The site on TV0719, an uncharacterized protein from Thermoplasma volcanium, posed a mixed chemical problem: a glycine-rich loop offering little but backbone lay among exposed hydrophobic side chains and charged arginines.

Target sequence: MVSFSYKGNLIEIIEGDITDVNCEAIVNAANPSLMGGGGVDGAIHLKGGKTIDLECAELRRTKWPKGLPPGEADITSGGKLKAKYVIHTVGPIYRGQEEDAETLYSSYYRSLEIAKIHGIKCIAFPAISTGIYGYPFEEASVIALKAVTDFLSNKEGYIIKFVLYGQARYQTFVSLASDFLMAYNP

Starting nanobody sequence: QVQLQESGGGLVQAGGSLRLSCTTSGFTSSDAAISWFRQAPGEEREFVGAIDLDDDYTDYADSVKGRFTISRDNAKNTFYLQMNSLKTEDTAVYYCAARVDEEEGYDYATEYWGQGTQVTVSS

Computed backbone of the complex, before any changes:
């Protein structure tokens, strides 16, 4: 684990499984259906249990009948997870177009806005869109860091965790975060 | 072994329609995505569209949105690219690709490619 201080906030980088992380909220890399999939989404639905499934179905019935749009976020309880909440967001399918970066930024930023509205100060993020959605990992990581630091720029008391699955991506993210955050705190 | 084979390419007049097929084997339909790409001579390969196999969510490049549609037939392990209102600038070799999470990796996938099929749109 590597930690950075940023304007009275804490940014932590962790190698591990996001479902095991101690935080008030964890972010789910969801698909628009909100009804589960593979990867982190599958793990969250499996370990969180029926409560998450039912709450996602209610969001689909009421607020998001056409699915959660890419770049949007919404919240459920954490069910059986350690986290009290799950914030579901849909990242972009990578098309190689400029709008992809805007949509990915919005996934991170909207998730943080949802957390703020609910008084949540500890939020853990997976890598969003870098699996089957094909977003290049280094580009996506820089967008994640920018969205988080933009959100934190006039706030304090937050703990933001980036949870990377596997040593190679963890080490790459640590390097990118070190470069990114050292430009702000030389 | 993950394998992809495209078919259905050919010559078509501008304004016409064509349906490409991508037959797949060697992976499950969960935790994967199927994408179409194209490459014209002298150009970089460009994204055309994709389908998330978990919920059938699709997205398309702006240049083809509204004209091209991806669908699937699970019984045949086959994915389709329906191309309508074809333009001469749609002329390219079309590739299908699969991004598959074979290793419980939350944040990456292995990428597999077909050999491509030629689409030529005449004016």
């Amino acid at each position: 684990m590597v930690s950075f201080s940023y304007k009275g906030n804490l940014i932590e980088i962790i190698e591990g499984d996001i479902t095991d992380v101690n935080c008030e909220a964890i972010v789910n890399a969801a698909n628009p259906s909100l009804m589960g999939g593979g990867g982190v989404d599958g793990a969250i639905h499996l370990k969180g249990g029926k409560t998450i499934d039912l709450e996602c179905a209610e969001l689909r019935r009421t607020k998001w009948p056409k699915g959660l749009p890419p770049g949007e976020a919404d919240i459920t309880s954490g069910g059986k997870l350690k986290a009290k909440y799950v914030i579901h967001t849909v990242g972009p399918i990578y098309r190689g177009q400029e709008e992809d970066a805007e949509t990915l930024y919005s996934s991170y930023y909207r998730s943080l806005e949802i957390a703020k509205i609910h008084g949540i100060k500890c939020i853990a993020f997976p890598a969003i869109s870098t699996g089957i959605y094909g977003y290049p990992f280094e580009e996506a990581s820089v967008i994640a860091l920018k969205a988080v630091t933009d959100f934190l720029s006039n706030k304090e008391g937050y703990i933001i965790k980036f949870v990377l699955y596997g040593q190679a991506r963890y080490q790459t993210f640590v390097s990118l975060a070190s470069d990114f955050l050292m430009a702000y705190n030389p | 072994q993950v394998q992809l084979q495209e078919s259905g390419g050919g010559l078509v007049q501008a304004g016409g329609s064509l349906r490409l097929s991508c037959t797949t084997s060697g992976f499950t339909s969960s935790d994967a995505a199927i994408s179409w790409f194209r490459q014209a001579p002298g150009e970089e390969r460009e994204f055309v569209g994709a389908i998330d196999l978990d919920d059938d969510y699709t997205d398309y490049a702006d240049s083809v949105k509204g004209r091209f549609t991806i669908s699937r037939d699970n019984a045949k392990n086959t994915f389709y690219l329906q191309m309508n209102s074809l333009k001469t600038e749609d002329t390219a070799v079309y590739y299908c690709a699969a991004r598959v999470d074979e290793e419980e990796g939350y944040d990456y996938a292995t990428e597999y490619w077909g050999q491509g099929t030629q689409v030529t749109v005449s004016s």

All structures and outcomes were computed, and none was measured in the laboratory. Each step was compared with the reference, the best design up to that point. Numbering is sequential along each chain, and residues belong to the binder unless assigned to the target.

## Step 1

Methionine in place of Arg99 was paired with glutamate in place of Tyr108, both in CDR3. The arginine had touched target Ile132 and Gly134, and the tyrosine target Arg169. The variant was predicted to bind worse. Glu108 formed a salt bridge with target Arg169, but Met99 kept only target Ile132, and packing lost elsewhere may have outweighed the bridge.

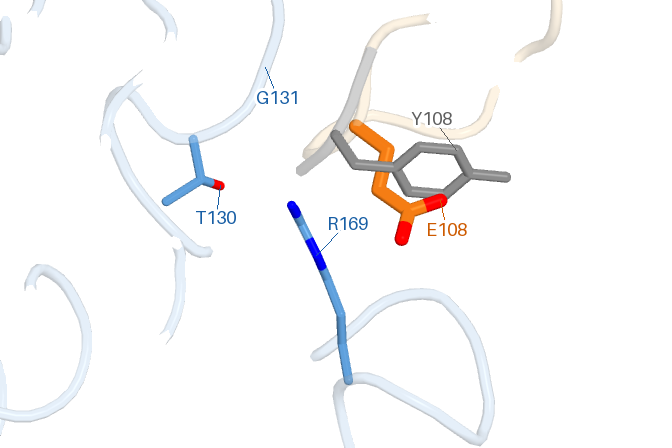
Glutamate (orange) in place of Tyr108 (gray), beside target Thr130, Gly131 and Arg169 (blue). Each close-up shows one of several predicted models, with close polar atoms joined by dashes; the text goes by what most predictions agree on, which may be fewer bonds.

## Step 2

Isoleucine in place of Tyr57 removed a CDR2 ring lying against target Pro32, Pro70 and Ile93. The computed outcome was a large loss. Ile57 reached only target Pro32, suggesting it was too short to span this hydrophobic patch.

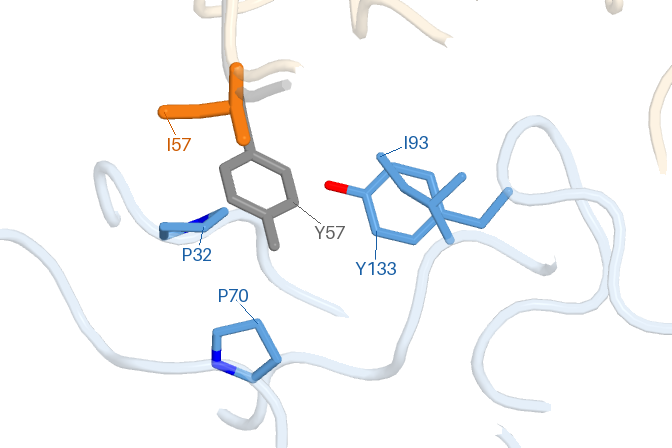
Isoleucine in place of Tyr57, near target Pro32, Pro70 and Ile93.

## Step 3

Leucine in place of Arg99 accompanied glutamate in place of Tyr108, again altering contacts with target Ile132, Gly134 and Arg169. The pair left predicted binding about the same and was not kept. Glu108 formed its salt bridge, and Leu99 touched only target Ile132. Methionine had done likewise, so leucine's advantage may have lain in preserving the surrounding contacts.

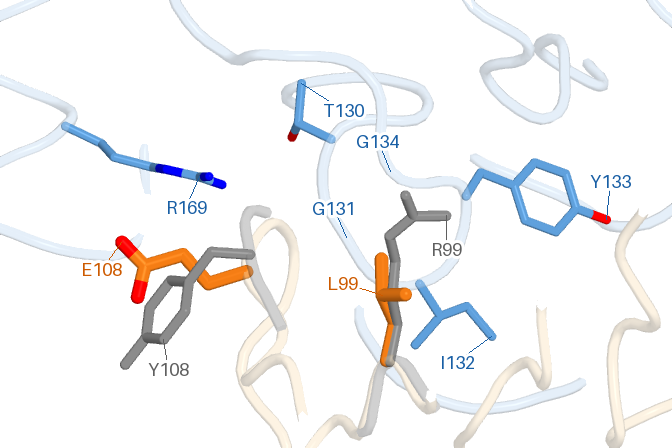
Leucine in place of Arg99 and glutamate in place of Tyr108, near target Ile132 and Arg169.

## Step 4

Leucine in place of Asp31, a CDR1 residue touching target Gly38, came with valine in place of Asp55, a CDR2 residue touching target Asn31 and Ser33. Modelled binding was far weaker than for the reference. Leu31 found no steady partner, and Val55 lost a hydrogen bond to the target Ser33 backbone. Aliphatic side chains probably suited this polar edge poorly.

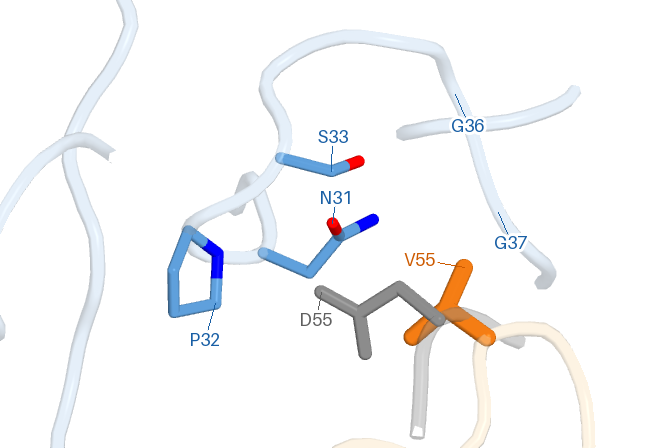
Valine in place of Asp55, near target Asn31 and Ser33.

## Step 5

Serine in place of Asp55 and tyrosine in place of Arg99 changed the residues facing target Asn31 and Ser33, and target Ile132 and Gly134, respectively. The binder was then expected to bind less tightly. Tyr99 kept both contacts, whereas Ser55 lost target Ser33, but either substitution could have been responsible.

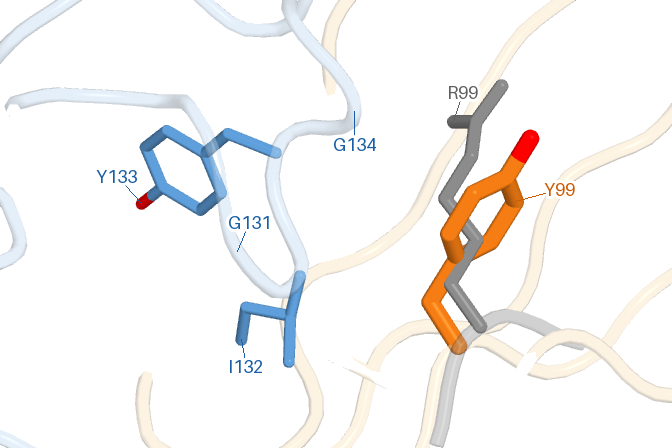
Tyrosine in place of Arg99, near target Ile132 and Gly134.

## Step 6

Tyrosine in place of Asp59 (CDR2) joined valine in place of Asp101 (CDR3). Asp59 had touched target Ile93 and formed a salt bridge with target Arg95, while Asp101 grazed target Gly39 and Ile132. This variant was predicted to bind far worse. It could not be placed reliably on the target, so loss of the bridge remained only a possible cause.

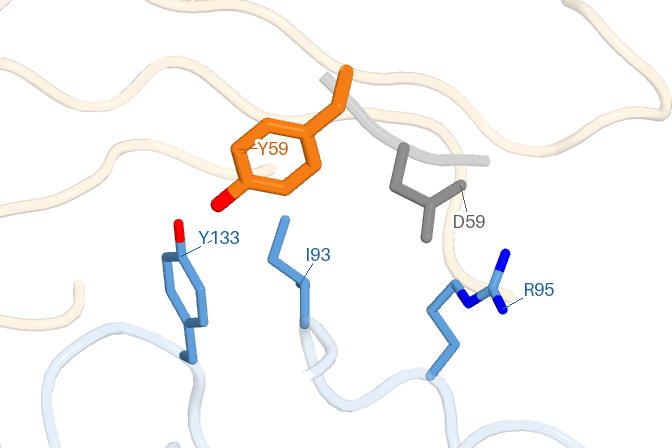
Tyrosine in place of Asp59, with target Ile93 and Arg95.

## Step 7

CDR3 received phenylalanine in place of both Asp107 and Ala109. Asp107 had engaged target Ala127, Thr130 and Arg169, and Ala109 target Gly131 and Ile132. The result was a large predicted loss. Phe107 lay against target Val40, Pro126 and Tyr165, forfeiting the salt bridge to target Arg169, and Phe109 kept only target Gly131. Both bulk and lost charge may have contributed.

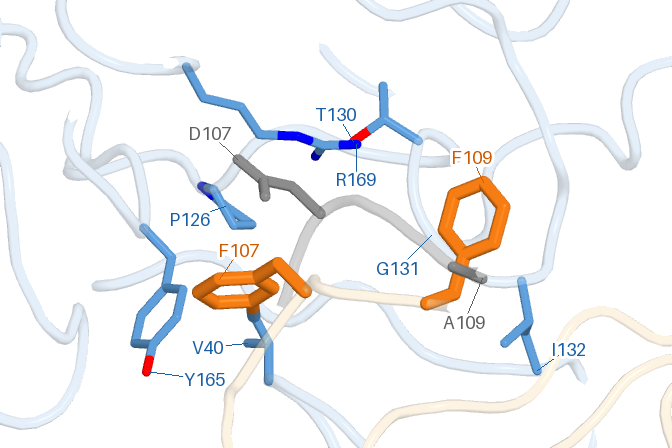
Phenylalanine in place of Asp107 and Ala109, near target Gly131, Tyr165 and Arg169.

## Step 8

Leucine in place of Glu104 changed a CDR3 residue that only brushed target Tyr165. The substitution improved predicted binding and entered the reference. Leu104 settled against target Gly42, plausibly trading a little-used charge for nonpolar contact.

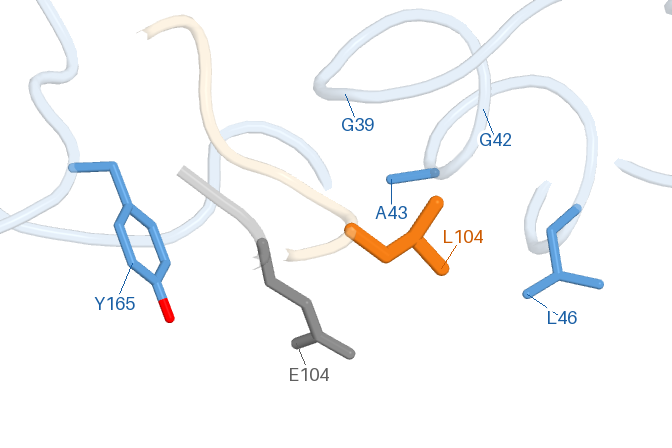
Leucine in place of Glu104, near target Gly42, Ala43 and Leu46.

## Step 9

Asparagine in place of Asp101, which grazed target Gly39 and Ile132, came with glutamate in place of Tyr108, which touched target Arg169. Computed binding was stronger than for the reference, and both were carried forward. Glu108 bridged to target Arg169, Asn101 remained in light contact, and Glu103 and Asp107 gained hydrogen bonds to target Tyr165. This step alone could not apportion the gain.

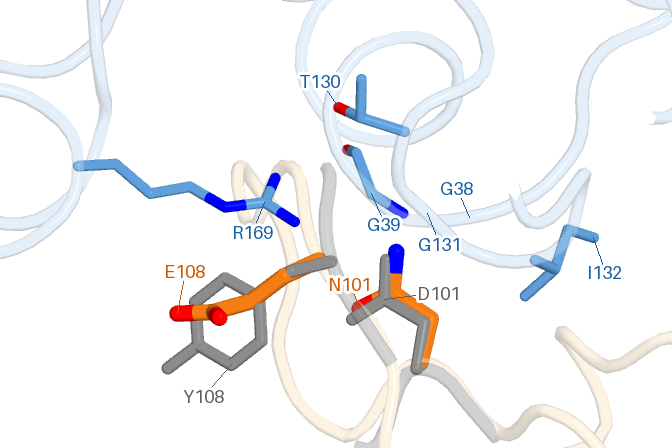
Asparagine in place of Asp101 and glutamate in place of Tyr108, near target Gly39 and Arg169.

## Step 10

Tyrosine in place of Gly105 accompanied asparagine in place of Asp107. The CDR3 glycine had shared a backbone hydrogen bond with target Gly39, and the aspartate a salt bridge with target Arg169. The binder was then expected to bind far less tightly. Both interactions disappeared, and Tyr105 rested on target Tyr165. The loop probably needed the compact glycine, the charge, or both.

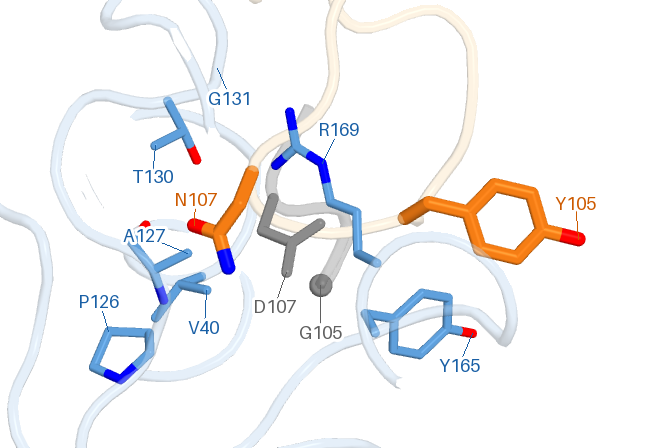
Tyrosine in place of Gly105 and asparagine in place of Asp107, near target Tyr165 and Arg169.

## Step 11

Tyrosine in place of Glu108 removed one salt bridge to target Arg169. The variant was predicted to bind about as well, and the reference kept glutamate. Tyr108 still lay against that arginine, implying that the bridge was dispensable and that Asn101 accounted for most of the gain in step 9.

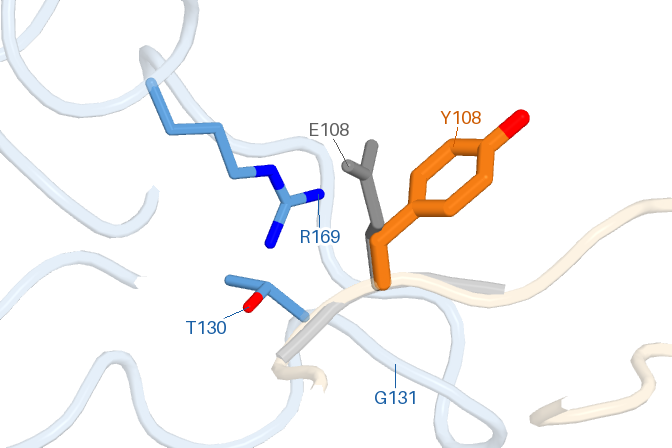
Tyrosine in place of Glu108, beside target Arg169.

## Step 12

Leucine in place of Tyr57 altered the contact with target Pro32, Pro70 and Ile93. The modelled outcome was a large loss. Leu57 touched target Pro32, Ile93 and Tyr133, but Phe47 and Ala50 parted from target Ile93. The ring may have supported packing across the whole patch.

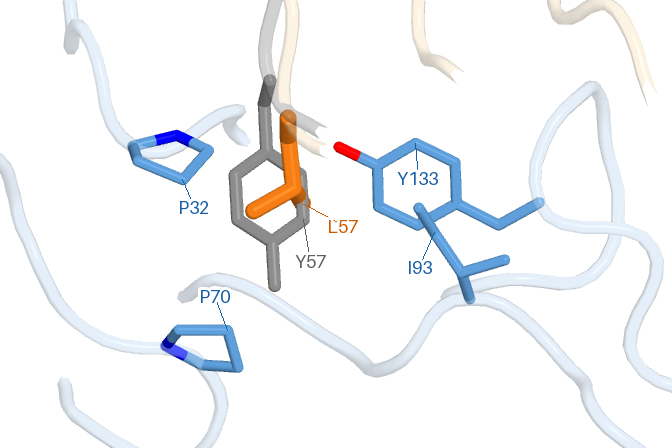
Leucine in place of Tyr57, near target Pro32, Ile93 and Tyr133.

## Step 13

Isoleucine in place of Asp55, beside target Asn31 and Ser33, joined histidine in place of Ala109, beside target Gly131 and Ile132. Together they sharply reduced predicted binding. Ile55 kept its neighbours without the hydrogen bond, while His109 bonded to the target Gly131 backbone but lost target Ile132. Asp31 also left the target's glycine loop, suggesting a wider disturbance.

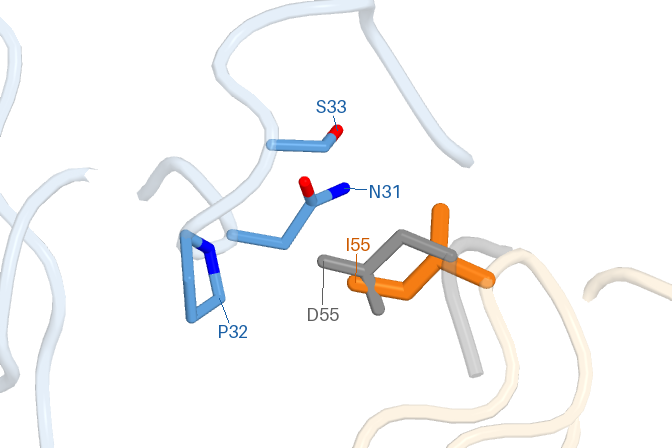
Isoleucine in place of Asp55, near target Asn31 and Ser33.

## Step 14

Isoleucine in place of Tyr57 was combined with phenylalanine in place of Arg99, affecting the patches around target Pro32 and Ile132. Predicted binding fell far below that of the reference. Ile57 scarcely reached target Pro32, and Phe99 touched only target Ile132. Given step 2, the isoleucine could have sufficed to cause the loss.

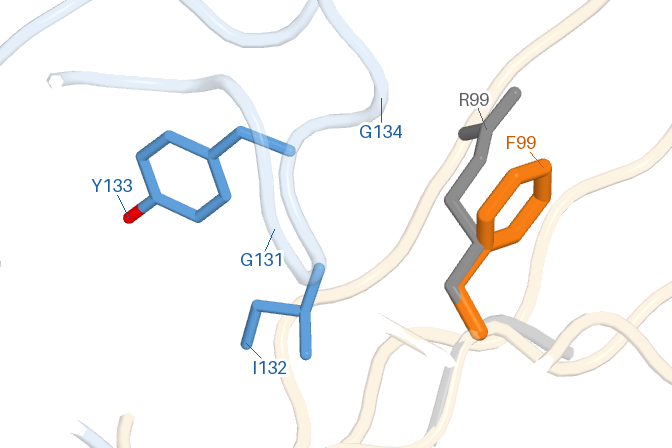
Phenylalanine in place of Arg99, near target Ile132 and Gly134.

## Step 15

Tryptophan in place of Asp31 came with asparagine in place of Asp55. The first aspartate had hydrogen-bonded to the target backbone at Gly38 and Gly39, the second at target Ser33. The binder was then expected to bind slightly more tightly, and became the reference. Trp31 lay on target Gly38, Asn55 bonded to target Asn31, and Asn101 bonded to the target Gly39 backbone. A flat ring may have suited the exposed glycine surface.

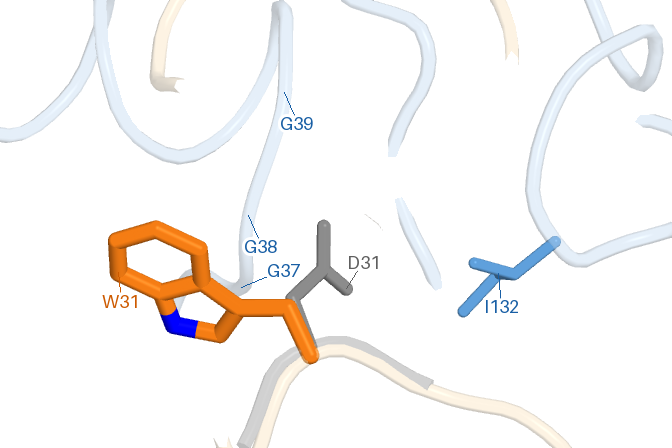
Tryptophan in place of Asp31, near target Gly37, Gly38 and Gly39.

## Step 16

Aspartate in place of Asn55 changed the residue bonded to target Asn31. The variant was predicted to bind about equally and was not adopted. Asp55 bonded to the target Ser33 backbone instead. The two bonds appeared interchangeable, tentatively pointing to Trp31 for the preceding small gain.

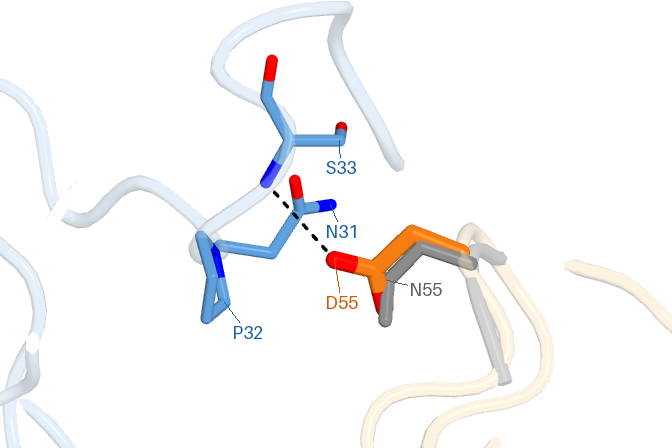
Aspartate in place of Asn55, near target Asn31 and Ser33.

## Step 17

Alanine in place of Asp54, a CDR2 residue touching target Gly37, accompanied aspartate in place of Asn55, the partner of target Asn31. The computed outcome was essentially no change, and the reference stood. Asp55 again bonded to target Ser33, while Ala54 only skimmed the surface, suggesting that Asp54 contributed little.

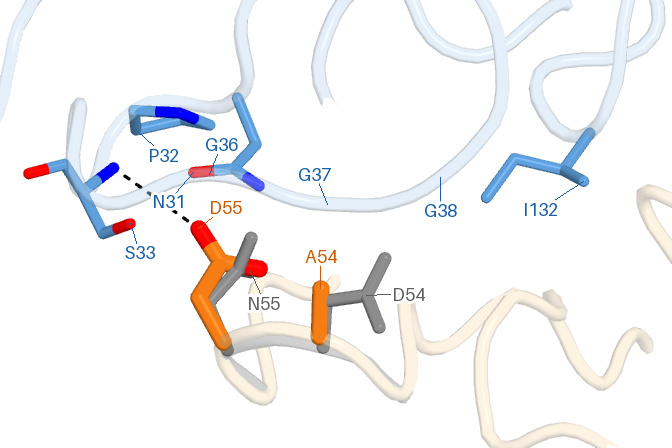
Alanine in place of Asp54 and aspartate in place of Asn55, near target Ser33 and Gly37.

## Step 18

Asparagine in place of Arg99 shortened the side chain lying on target Ile132 and Gly134. The substitution reduced predicted binding. Asn99 gained a bond to the target Ile132 backbone but lost target Gly134. Leucine had lost that contact without evident penalty, so reduced nonpolar surface was a likelier cause, although it would not explain methionine's result.

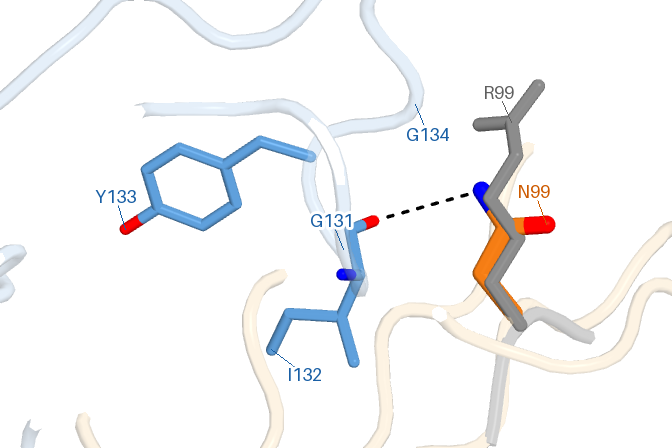
Asparagine in place of Arg99, near target Ile132 and Gly134.

## Step 19

Aspartate in place of Asn101, which bonded to target Gly39, joined glutamate in place of Asp107, which engaged target Ala127, Thr130, Gly131, Tyr165 and Arg169. Modelled binding was far weaker than for the reference. Asp101 lost the hydrogen bond, and Glu107 kept the salt bridge but lost target Ala127 and Thr130. The longer acid probably fitted poorly, though the reversal at position 101 may also have contributed.

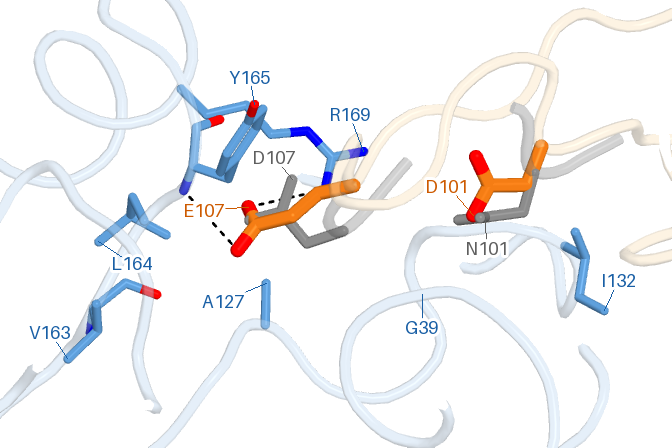
Aspartate in place of Asn101 and glutamate in place of Asp107, near target Gly39, Ala127 and Arg169.

## The best design and what the predictions favored

The best design came from step 15 and was predicted to bind far better than the start, with a confidently modelled interface. It carried Trp31, Asn55, Asn101, Leu104 and Glu108.

Final sequence: QVQLQESGGGLVQAGGSLRLSCTTSGFTSSWAAISWFRQAPGEEREFVGAIDLDNDYTDYADSVKGRFTISRDNAKNTFYLQMNSLKTEDTAVYYCAARVNEELGYDEATEYWGQGTQVTVSS

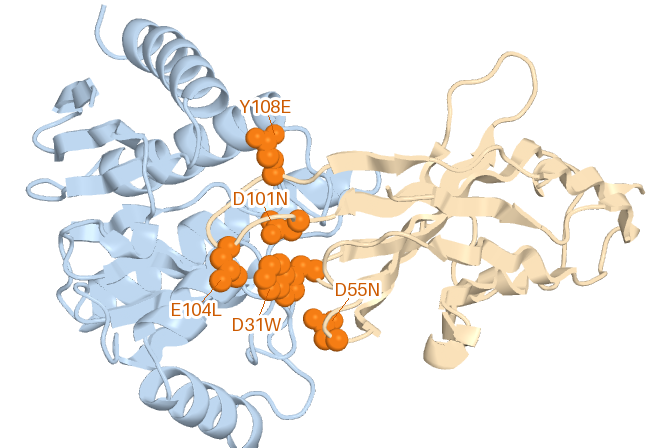
The final complex, with the target pale blue, the binder pale orange and the side chains that differ from the start as orange spheres.

The predictions favored an interface carried by an aromatic Tyr57 across target Pro32 and Ile93, and a short, acidic Asp107 at target Arg169. They also favored keeping Asp59 opposite target Arg95 and small residues at positions 105 and 109, although these three positions, like 107, were changed only in pairs. In and beside the target's glycine loop, they preferred neutral residues to acids: leucine at 104, asparagine at 101 and, more weakly, tryptophan at 31.

Position 55 accepted asparagine or aspartate, 108 glutamate or tyrosine, 54 aspartate or alanine, and 99 arginine or, alongside Glu108, leucine. The predictions disfavored leucine or isoleucine at 57, asparagine or methionine at 99, and combinations that made position 55 hydrophobic, enlarged 105 or 109, or altered the charge or length of Asp107.